# A nanobody against D,D-heptose 1,7-bisphosphate phosphatase

The target was D,D-heptose 1,7-bisphosphate phosphatase from Eubacteriales, or possibly one domain of it. Its site was a largely helical surface bordered by loops, mixing charged and hydrophobic side chains.

Target sequence: MKVVFLDRDGTIIEDYPDEKWGEVKTPVFLNGAIHTLKRLRESNYEIIILTNQYIINQGIISLEQYYEFTRRLVNILLDNDIVLKDIFFCPHTKEEGCKCYKPKPGLFEQATLKYPNIDLDESLLVGDSFCDIELGNRVGIKTYGINIKSDQFEYIEIESLQKLTDLLDLKEINIK

Starting nanobody (VHH): EVQLVESGGGLVQAGGSLRLSCVASGITKSRKRMAWYRQPPGNERDWVATIREQNTVYADSVKGRFTVSRDNAKNTLYLQMNSLEPEDTATYYCWDPRRAIWGQGTLVTVSS

Computed backbone of the complex, before any changes:
Amino acid sequence: MKVVFLDRDGTIIEDYPDEKWGEVKTPVFLNGAIHTLKRLRESNYEIIILTNQYIINQGIISLEQYYEFTRRLVNILLDNDIVLKDIFFCPHTKEEGCKCYKPKPGLFEQATLKYPNIDLDESLLVGDSFCDIELGNRVGIKTYGINIKSDQFEYIEIESLQKLTDLLDLKEINIK
Amino acid sequence: EVQLVESGGGLVQAGGSLRLSCVASGITKSRKRMAWYRQPPGNERDWVATIREQNTVYADSVKGRFTVSRDNAKNTLYLQMNSLEPEDTATYYCWDPRRAIWGQGTLVTVSS
Repeated sequence: MKVVFLDRDGTIIEDYPDEKWGEVKTPVFLNGAIHTLKRLRESNYEIIILTNQYIINQGIISLEQYYEFTRRLVNILLDNDIVLKDIFFCPHTKEEGCKCYKPKPGLFEQATLKYPNIDLDESLLVGDSFCDIELGNRVGIKTYGINIKSDQFEYIEIESLQKLTDLLDLKEINIK
Repeated sequence: EVQLVESGGGLVQAGGSLRLSCVASGITKSRKRMAWYRQPPGNERDWVATIREQNTVYADSVKGRFTVSRDNAKNTLYLQMNSLEPEDTATYYCWDPRRAIWGQGTLVTVSS
């Protein structure tokens, strides 16, 4: 199966300062995000979210608040005929020394161990922060960065997730 | 069963060079991507480099001193380490991202 690995905050939904997350009850989708996710599903991409959620272990939100927010996210996507393959998250602060805090590969390893049939050559990674771009490079998959400038990593700069629809249109033209 | 076996570690003086090897044994479909990591004594594993086909990305700490190459006919990944520093002392591992398989490691000690 081919996969689009996505960051959540700043990629699919609106991001906020850490201290504000306790007040955020419902995800606010970025412009064009739902449309792009629908197009990815129509193009036979499975969608897997890899997200750092260190505010959980910082105590800004509880694990229960994280799961409730996540259920609302999944339900909004289902109402738009979008089924996520899976969601992997890291609740740890960077100082805890876990294996899953991006750009460490632990969330990616959880996905490849659970889904050993992922075709990484046909898979993509998209994110809006340096930790996502570095993760994509560390695991060696095609990487897109939303409004990121770096001369250290190999990636394609895009202005929004919606830019992927242009790439999907090109692939459909070249199918034969 | 796929196994990764590193070799070529040893003791070297600062400024010296070593070449590490990682041999993949067992049946593998594709080896388009492979990585090197290192674990300094008492520390976490740190990323060193990843190769995808013939394109390689390096950590800043090794860029310009280390070179990854491979011999697909021998199923072998290489790490050429030049201008070695005491801070490069670590156990070096190769990693198959597709299969989430790590090698057992080879120790490199750089003496001042």

All structures and binding effects here were computational predictions, with no experimental measurements behind them. Residues are numbered sequentially along each chain, not by an antibody scheme. Each round was built on and compared with the best design so far, called the current lead.

## CDR1 and CDR3 at the helical face

Round 1 made the CDR1 edit R33Q, and the modelled interface deteriorated. The binder's Arg33 had formed a salt bridge with the target's Asp121, hydrogen-bonded to the Gly140 backbone and rested against Leu120. With glutamine, no reliable binding arrangement emerged, plausibly because this side chain is shorter and uncharged.

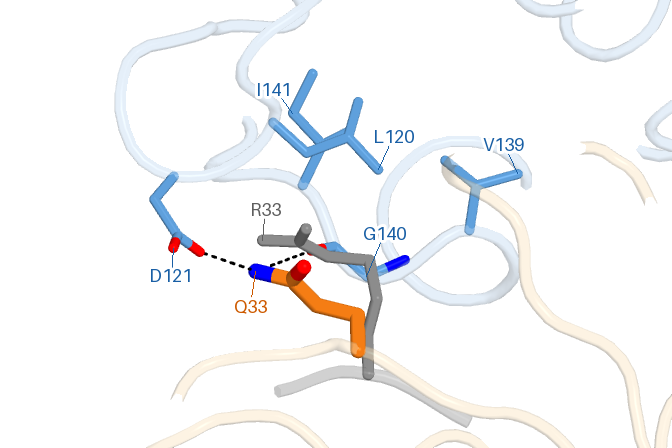
R33Q near the target's Leu120, Asp121 and Gly140, with the old side chain gray, the new one orange and target residues blue. Each close-up shows one of several predicted models, with close polar atoms joined by dashes; the discussion ignores those that don't recur across predictions.

A100S, in CDR3, was predicted to be advantageous in round 2. Alanine had only leaned on the target's Leu113. Serine kept that contact and hydrogen-bonded to Glu109, suggesting that a small hydroxyl suited this partly polar stretch of helix. The variant became the current lead.

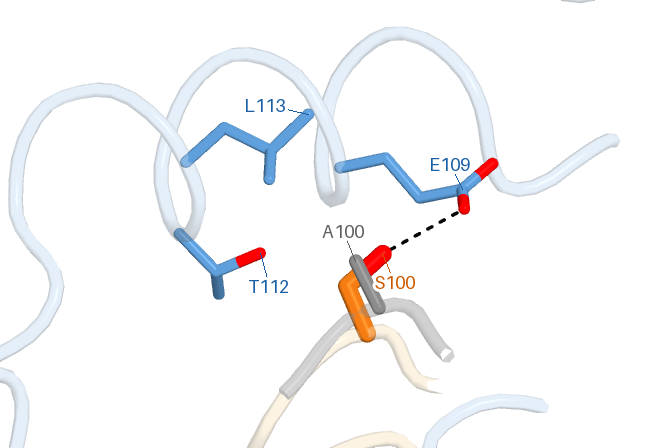
A100S beside the target's Glu109, Thr112 and Leu113.

## CDR2 and the neighbouring loops

Round 3 combined A35Q in CDR1 with R52F in CDR2, and the modelled interface deteriorated sharply. Ala35 had grazed the target's Arg138, while Arg52 had lain against Gly140 and Ile141. The variant could not be placed with confidence. Crowding by glutamine or the rigid phenyl ring might have contributed, but their effects were inseparable.

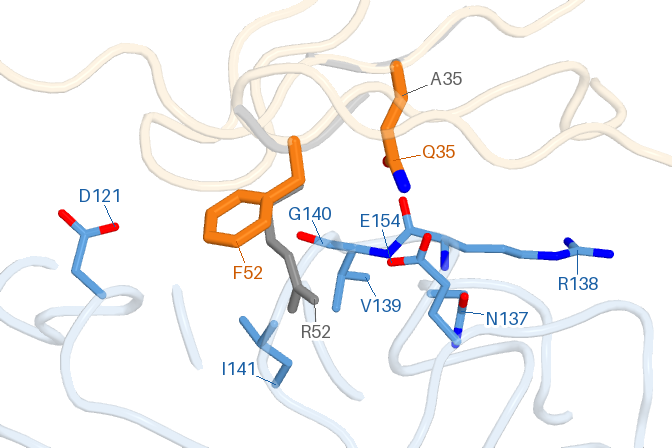
R52F and A35Q, laid onto the earlier design's pose, near the target's Arg138, Gly140 and Ile141.

In round 4, the CDR2 edit N55F was predicted to be tolerated, with essentially no change. Asparagine had only brushed the target's Glu154, whereas phenylalanine lay against it. An aromatic ring probably gained little from an acidic neighbour, and the edit was not kept.

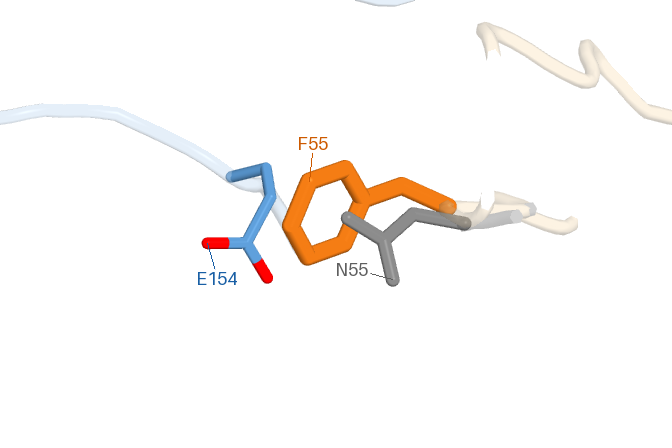
N55F beside the target's Glu154.

The CDR3 pair P97M and S100V was predicted to be severely damaging in round 5. Pro97 had contacted the target's Val139, and Ser100 had engaged Glu109 and Leu113. No dependable pose remained. Valine lacks serine's hydroxyl, while methionine adds length and flexibility, so either edit could have been responsible.

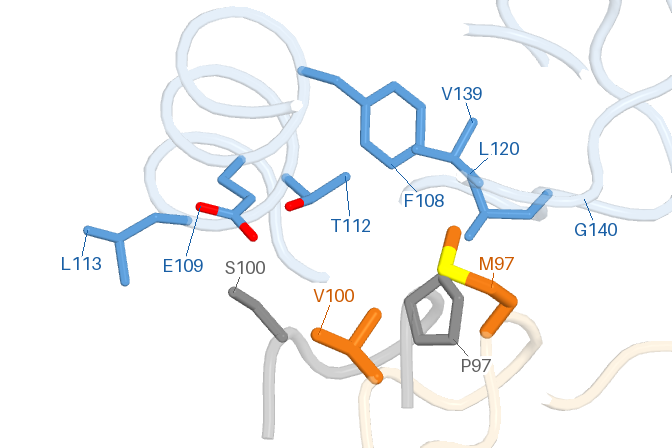
P97M and S100V among the target's Phe108, Glu109, Leu113 and Val139.

With R52L and P97L in round 6, the modelled interface deteriorated greatly. Arg52 had met the target's Gly140 and Ile141, and Pro97 its Val139, but the leucine variant's placement was uncertain. Added hydrophobicity was apparently not sufficient, though neither leucine was tested alone.

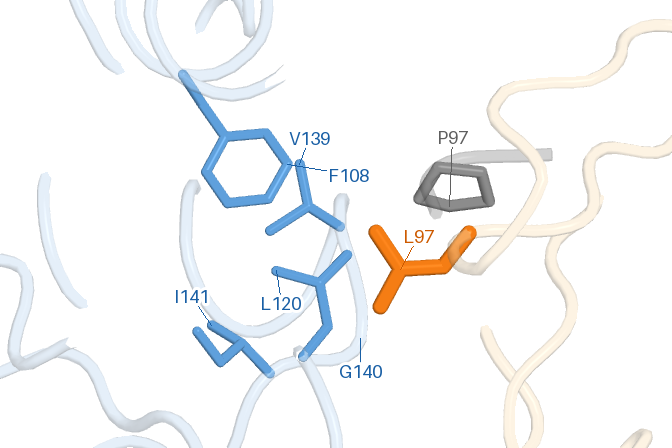
P97L near the target's Phe108, Leu120 and Val139.

Round 7 brought V57S to CDR2 and was predicted to be damaging. Valine had nestled against the target's Asn137 and Glu154. Serine still touched Asn137 and even hydrogen-bonded to it, but left Glu154; elsewhere, the binder's Trp102 lost its hydrogen bond to Glu109. The new bond apparently did not repay these losses.

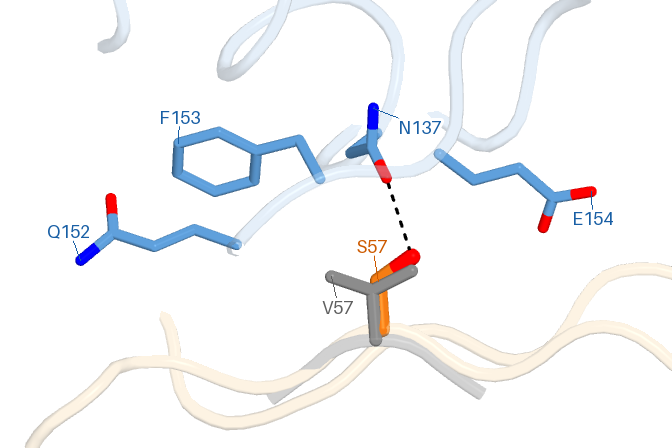
V57S near the target's Asn137, Phe153 and Glu154.

T50Q, also in CDR2, made the modelled interface deteriorate badly in round 8. Threonine had sat against the target's Arg138 and hydrogen-bonded to its backbone. Glutamine gave no trustworthy pose. Its polar group lies farther from the main chain and may not have fitted so close an approach.

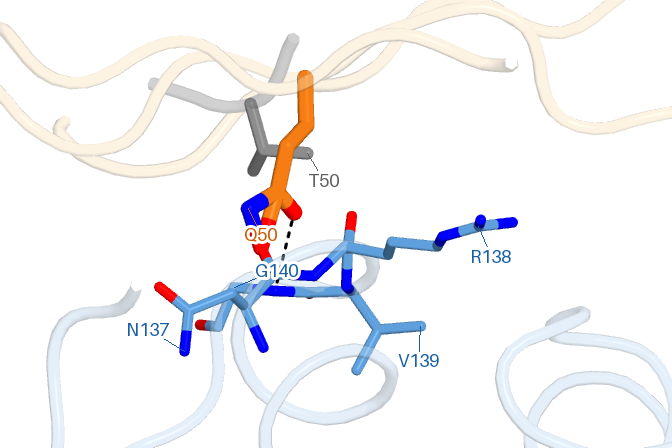
T50Q beside the target's Asn137, Arg138 and Val139.

Round 9 paired T50P with P97I and was predicted to be highly damaging. Thr50 had bonded to the target's Arg138 backbone and Pro97 had touched Val139; the variant had no convincing placement. Proline cannot donate a hydrogen bond and constrains the backbone, but this round alone could not assign the loss.

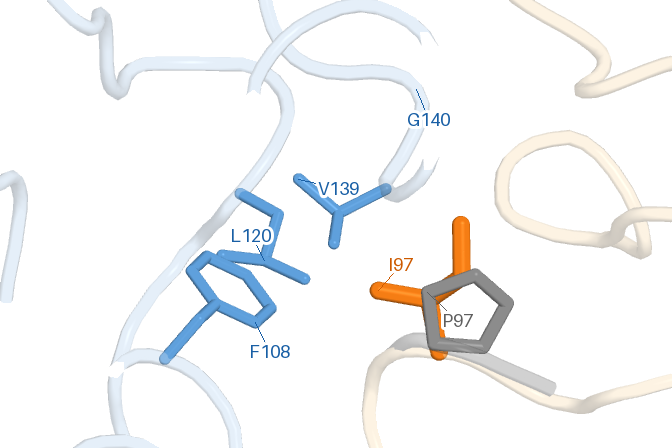
P97I near the target's Phe108, Leu120 and Val139.

The modelled interface deteriorated with V57A in round 10. Alanine retained valine's contact with the target's Asn137 but no longer reached Glu154. Together with the serine result, this suggested that position 57 benefited from valine's branched bulk. The current lead still carried only A100S.

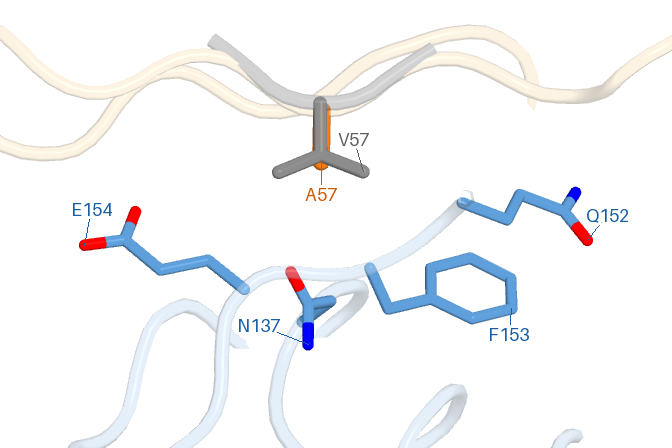
V57A near the target's Asn137, Phe153 and Glu154.

## CDR3 and the surface around Phe108

Round 11 tried P97I alone, and the modelled interface improved greatly. Proline had touched the target's Val139; isoleucine reached Phe108 as well, probably filling this hydrophobic patch more fully. The binder's Arg33 also gained a hydrogen bond to the Leu120 backbone, and its Arg98 one to the Ile118 backbone. The edit joined A100S in the current lead, and pointed to T50P as the likely problem in round 9.

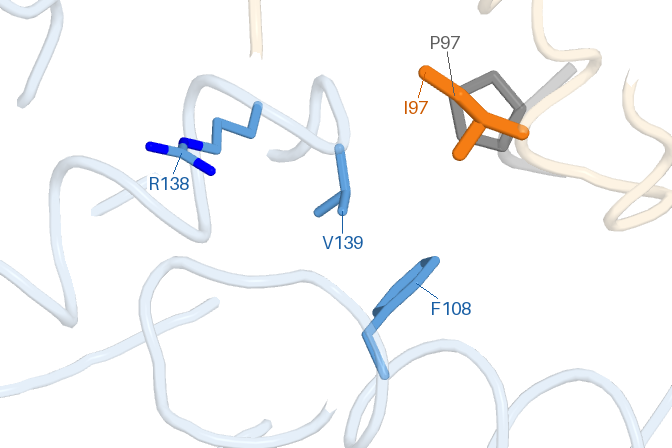
P97I with the target's Phe108, Arg138 and Val139.

S100N was predicted to be damaging in round 12. Asparagine touched the target's Glu109 but lost serine's hydrogen bond to it and the contact with Leu113. The binder's Arg98 also let go of the Ile118 backbone. The larger amide may have shifted the loop, so polarity alone seemed insufficient.

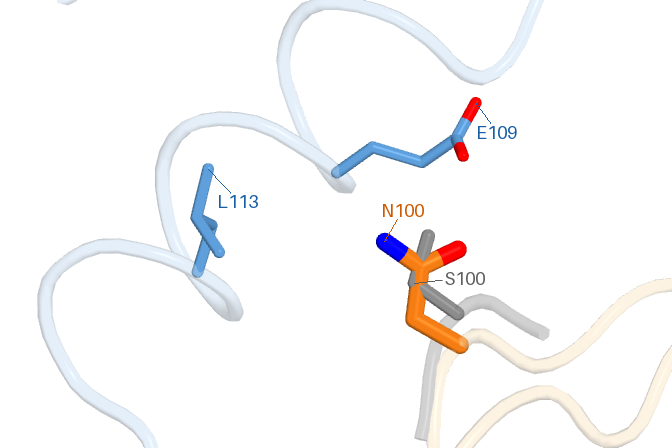
S100N beside the target's Glu109 and Leu113.

In round 13, R52Y in CDR2 and R98D in CDR3 together improved the modelled interface. Arg52 had rested on the target's Gly140, whereas tyrosine only skimmed Gly140 and Asp121. Aspartate gave up Arg98's bond to the Ile118 backbone and scarcely reached Leu120.

Elsewhere, the binder's Tyr37 gained contact with Pro105, and its Val57 with Phe153. Its Glu44 lost a salt bridge to Lys104, Asn55 a hydrogen bond to Glu154, and Asp60 its packing against Gln152. These mixed changes did not explain the gain, and neither edit could be credited alone. Both entered the current lead.

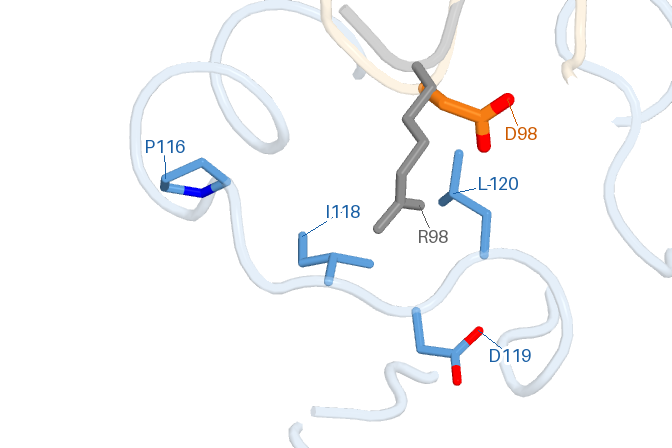
R98D near the target's Ile118, Asp119 and Leu120.

## Polar contacts at Asp121 and Glu109

Round 14 introduced R33Y, and the modelled interface deteriorated severely. Arg33 had paired with the target's Asp121 and hydrogen-bonded to the backbones of Leu120 and Gly140. Tyrosine, like glutamine, left the pose unresolved. Both results suggested a need for arginine's positive charge and reach.

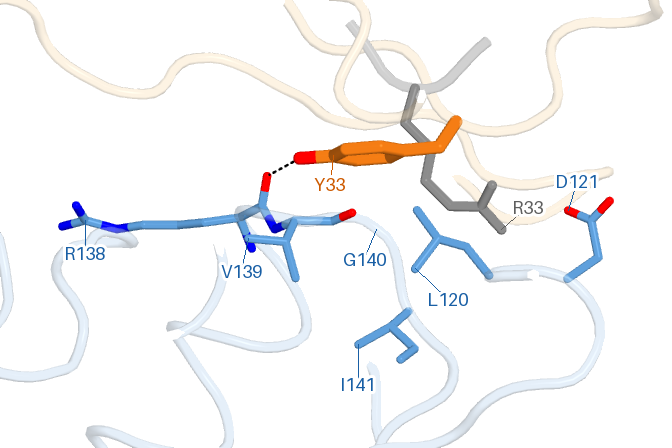
R33Y among the target's Leu120, Asp121 and Gly140.

T50S with S100D, in round 15, was predicted to be very damaging. Ser50 preserved threonine's contacts with the target's Arg138, including the backbone hydrogen bond. Ser100 had by now been bonding to Thr112 and touching Leu113; aspartate lost those contacts and put a negative charge beside Glu109. Repulsion was the likelier cause, although the edits were not separated.

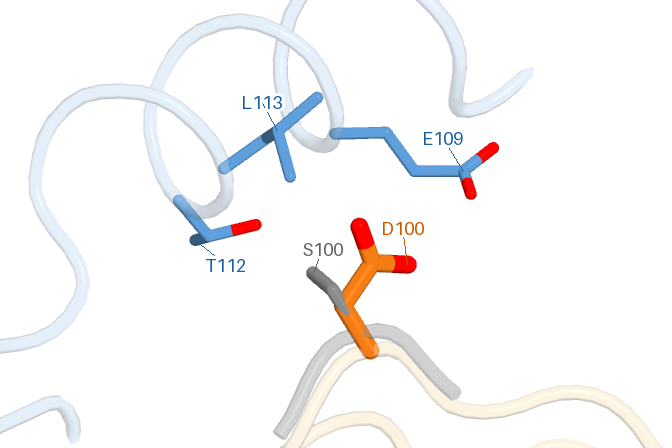
S100D beside the target's Glu109, Thr112 and Leu113.

Round 16's S100T was predicted to be tolerated, leaving the interface about as good as before. Threonine kept serine's hydrogen bond to the target's Thr112 and contact with Leu113, and also touched Glu109. The shared hydroxyl probably explained the similarity. Serine stayed.

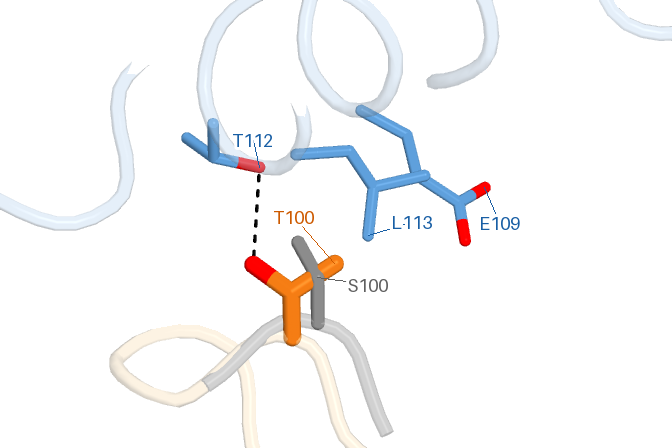
S100T beside the target's Glu109, Thr112 and Leu113.

## What the target wants from a binder

The best design came from round 13 and carried R52Y, P97I, R98D and A100S. Its interface was modelled with confidence and predicted to be far better than the starting one.

Final nanobody: EVQLVESGGGLVQAGGSLRLSCVASGITKSRKRMAWYRQPPGNERDWVATIYEQNTVYADSVKGRFTVSRDNAKNTLYLQMNSLEPEDTATYYCWDIDRSIWGQGTLVTVSS

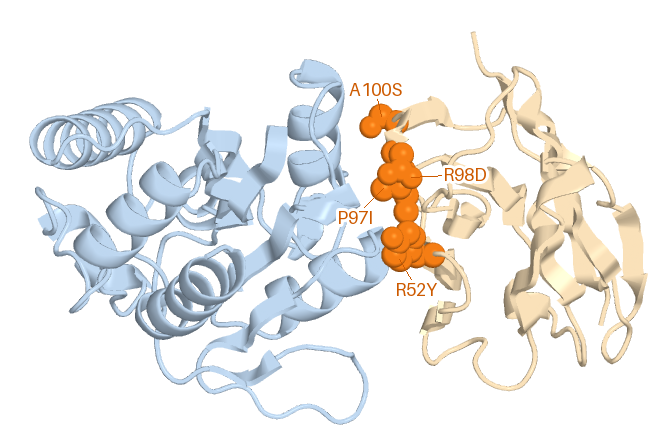
The whole final complex, with the target pale blue, the binder pale orange and side chains differing from the start as orange spheres.

The predictions favored arginine at binder position 33, facing the target's Asp121 and nearby backbone, and isoleucine at 97, against Phe108 and Val139. They favored a short hydroxyl side chain at 50, where threonine met the Arg138 backbone, and at 100, where serine or threonine lay near Glu109, Thr112 and Leu113. Valine was preferred to smaller residues at 57, while Tyr52 and Asp98 were supported only as a pair.

Unedited binder residues completed the modelled interface: Trp47 against Arg138 and Phe153, Trp95 against Pro105, Glu109 and Val139, Tyr37 against Pro105, and Glu44 against Gly97. Trp102 hydrogen-bonded to Glu109, and Asp60 to Gln152.

The predictions argued against neutral replacements for Arg33, shrinking Val57, glutamine and probably proline at 50, and asparagine and probably aspartate at 100.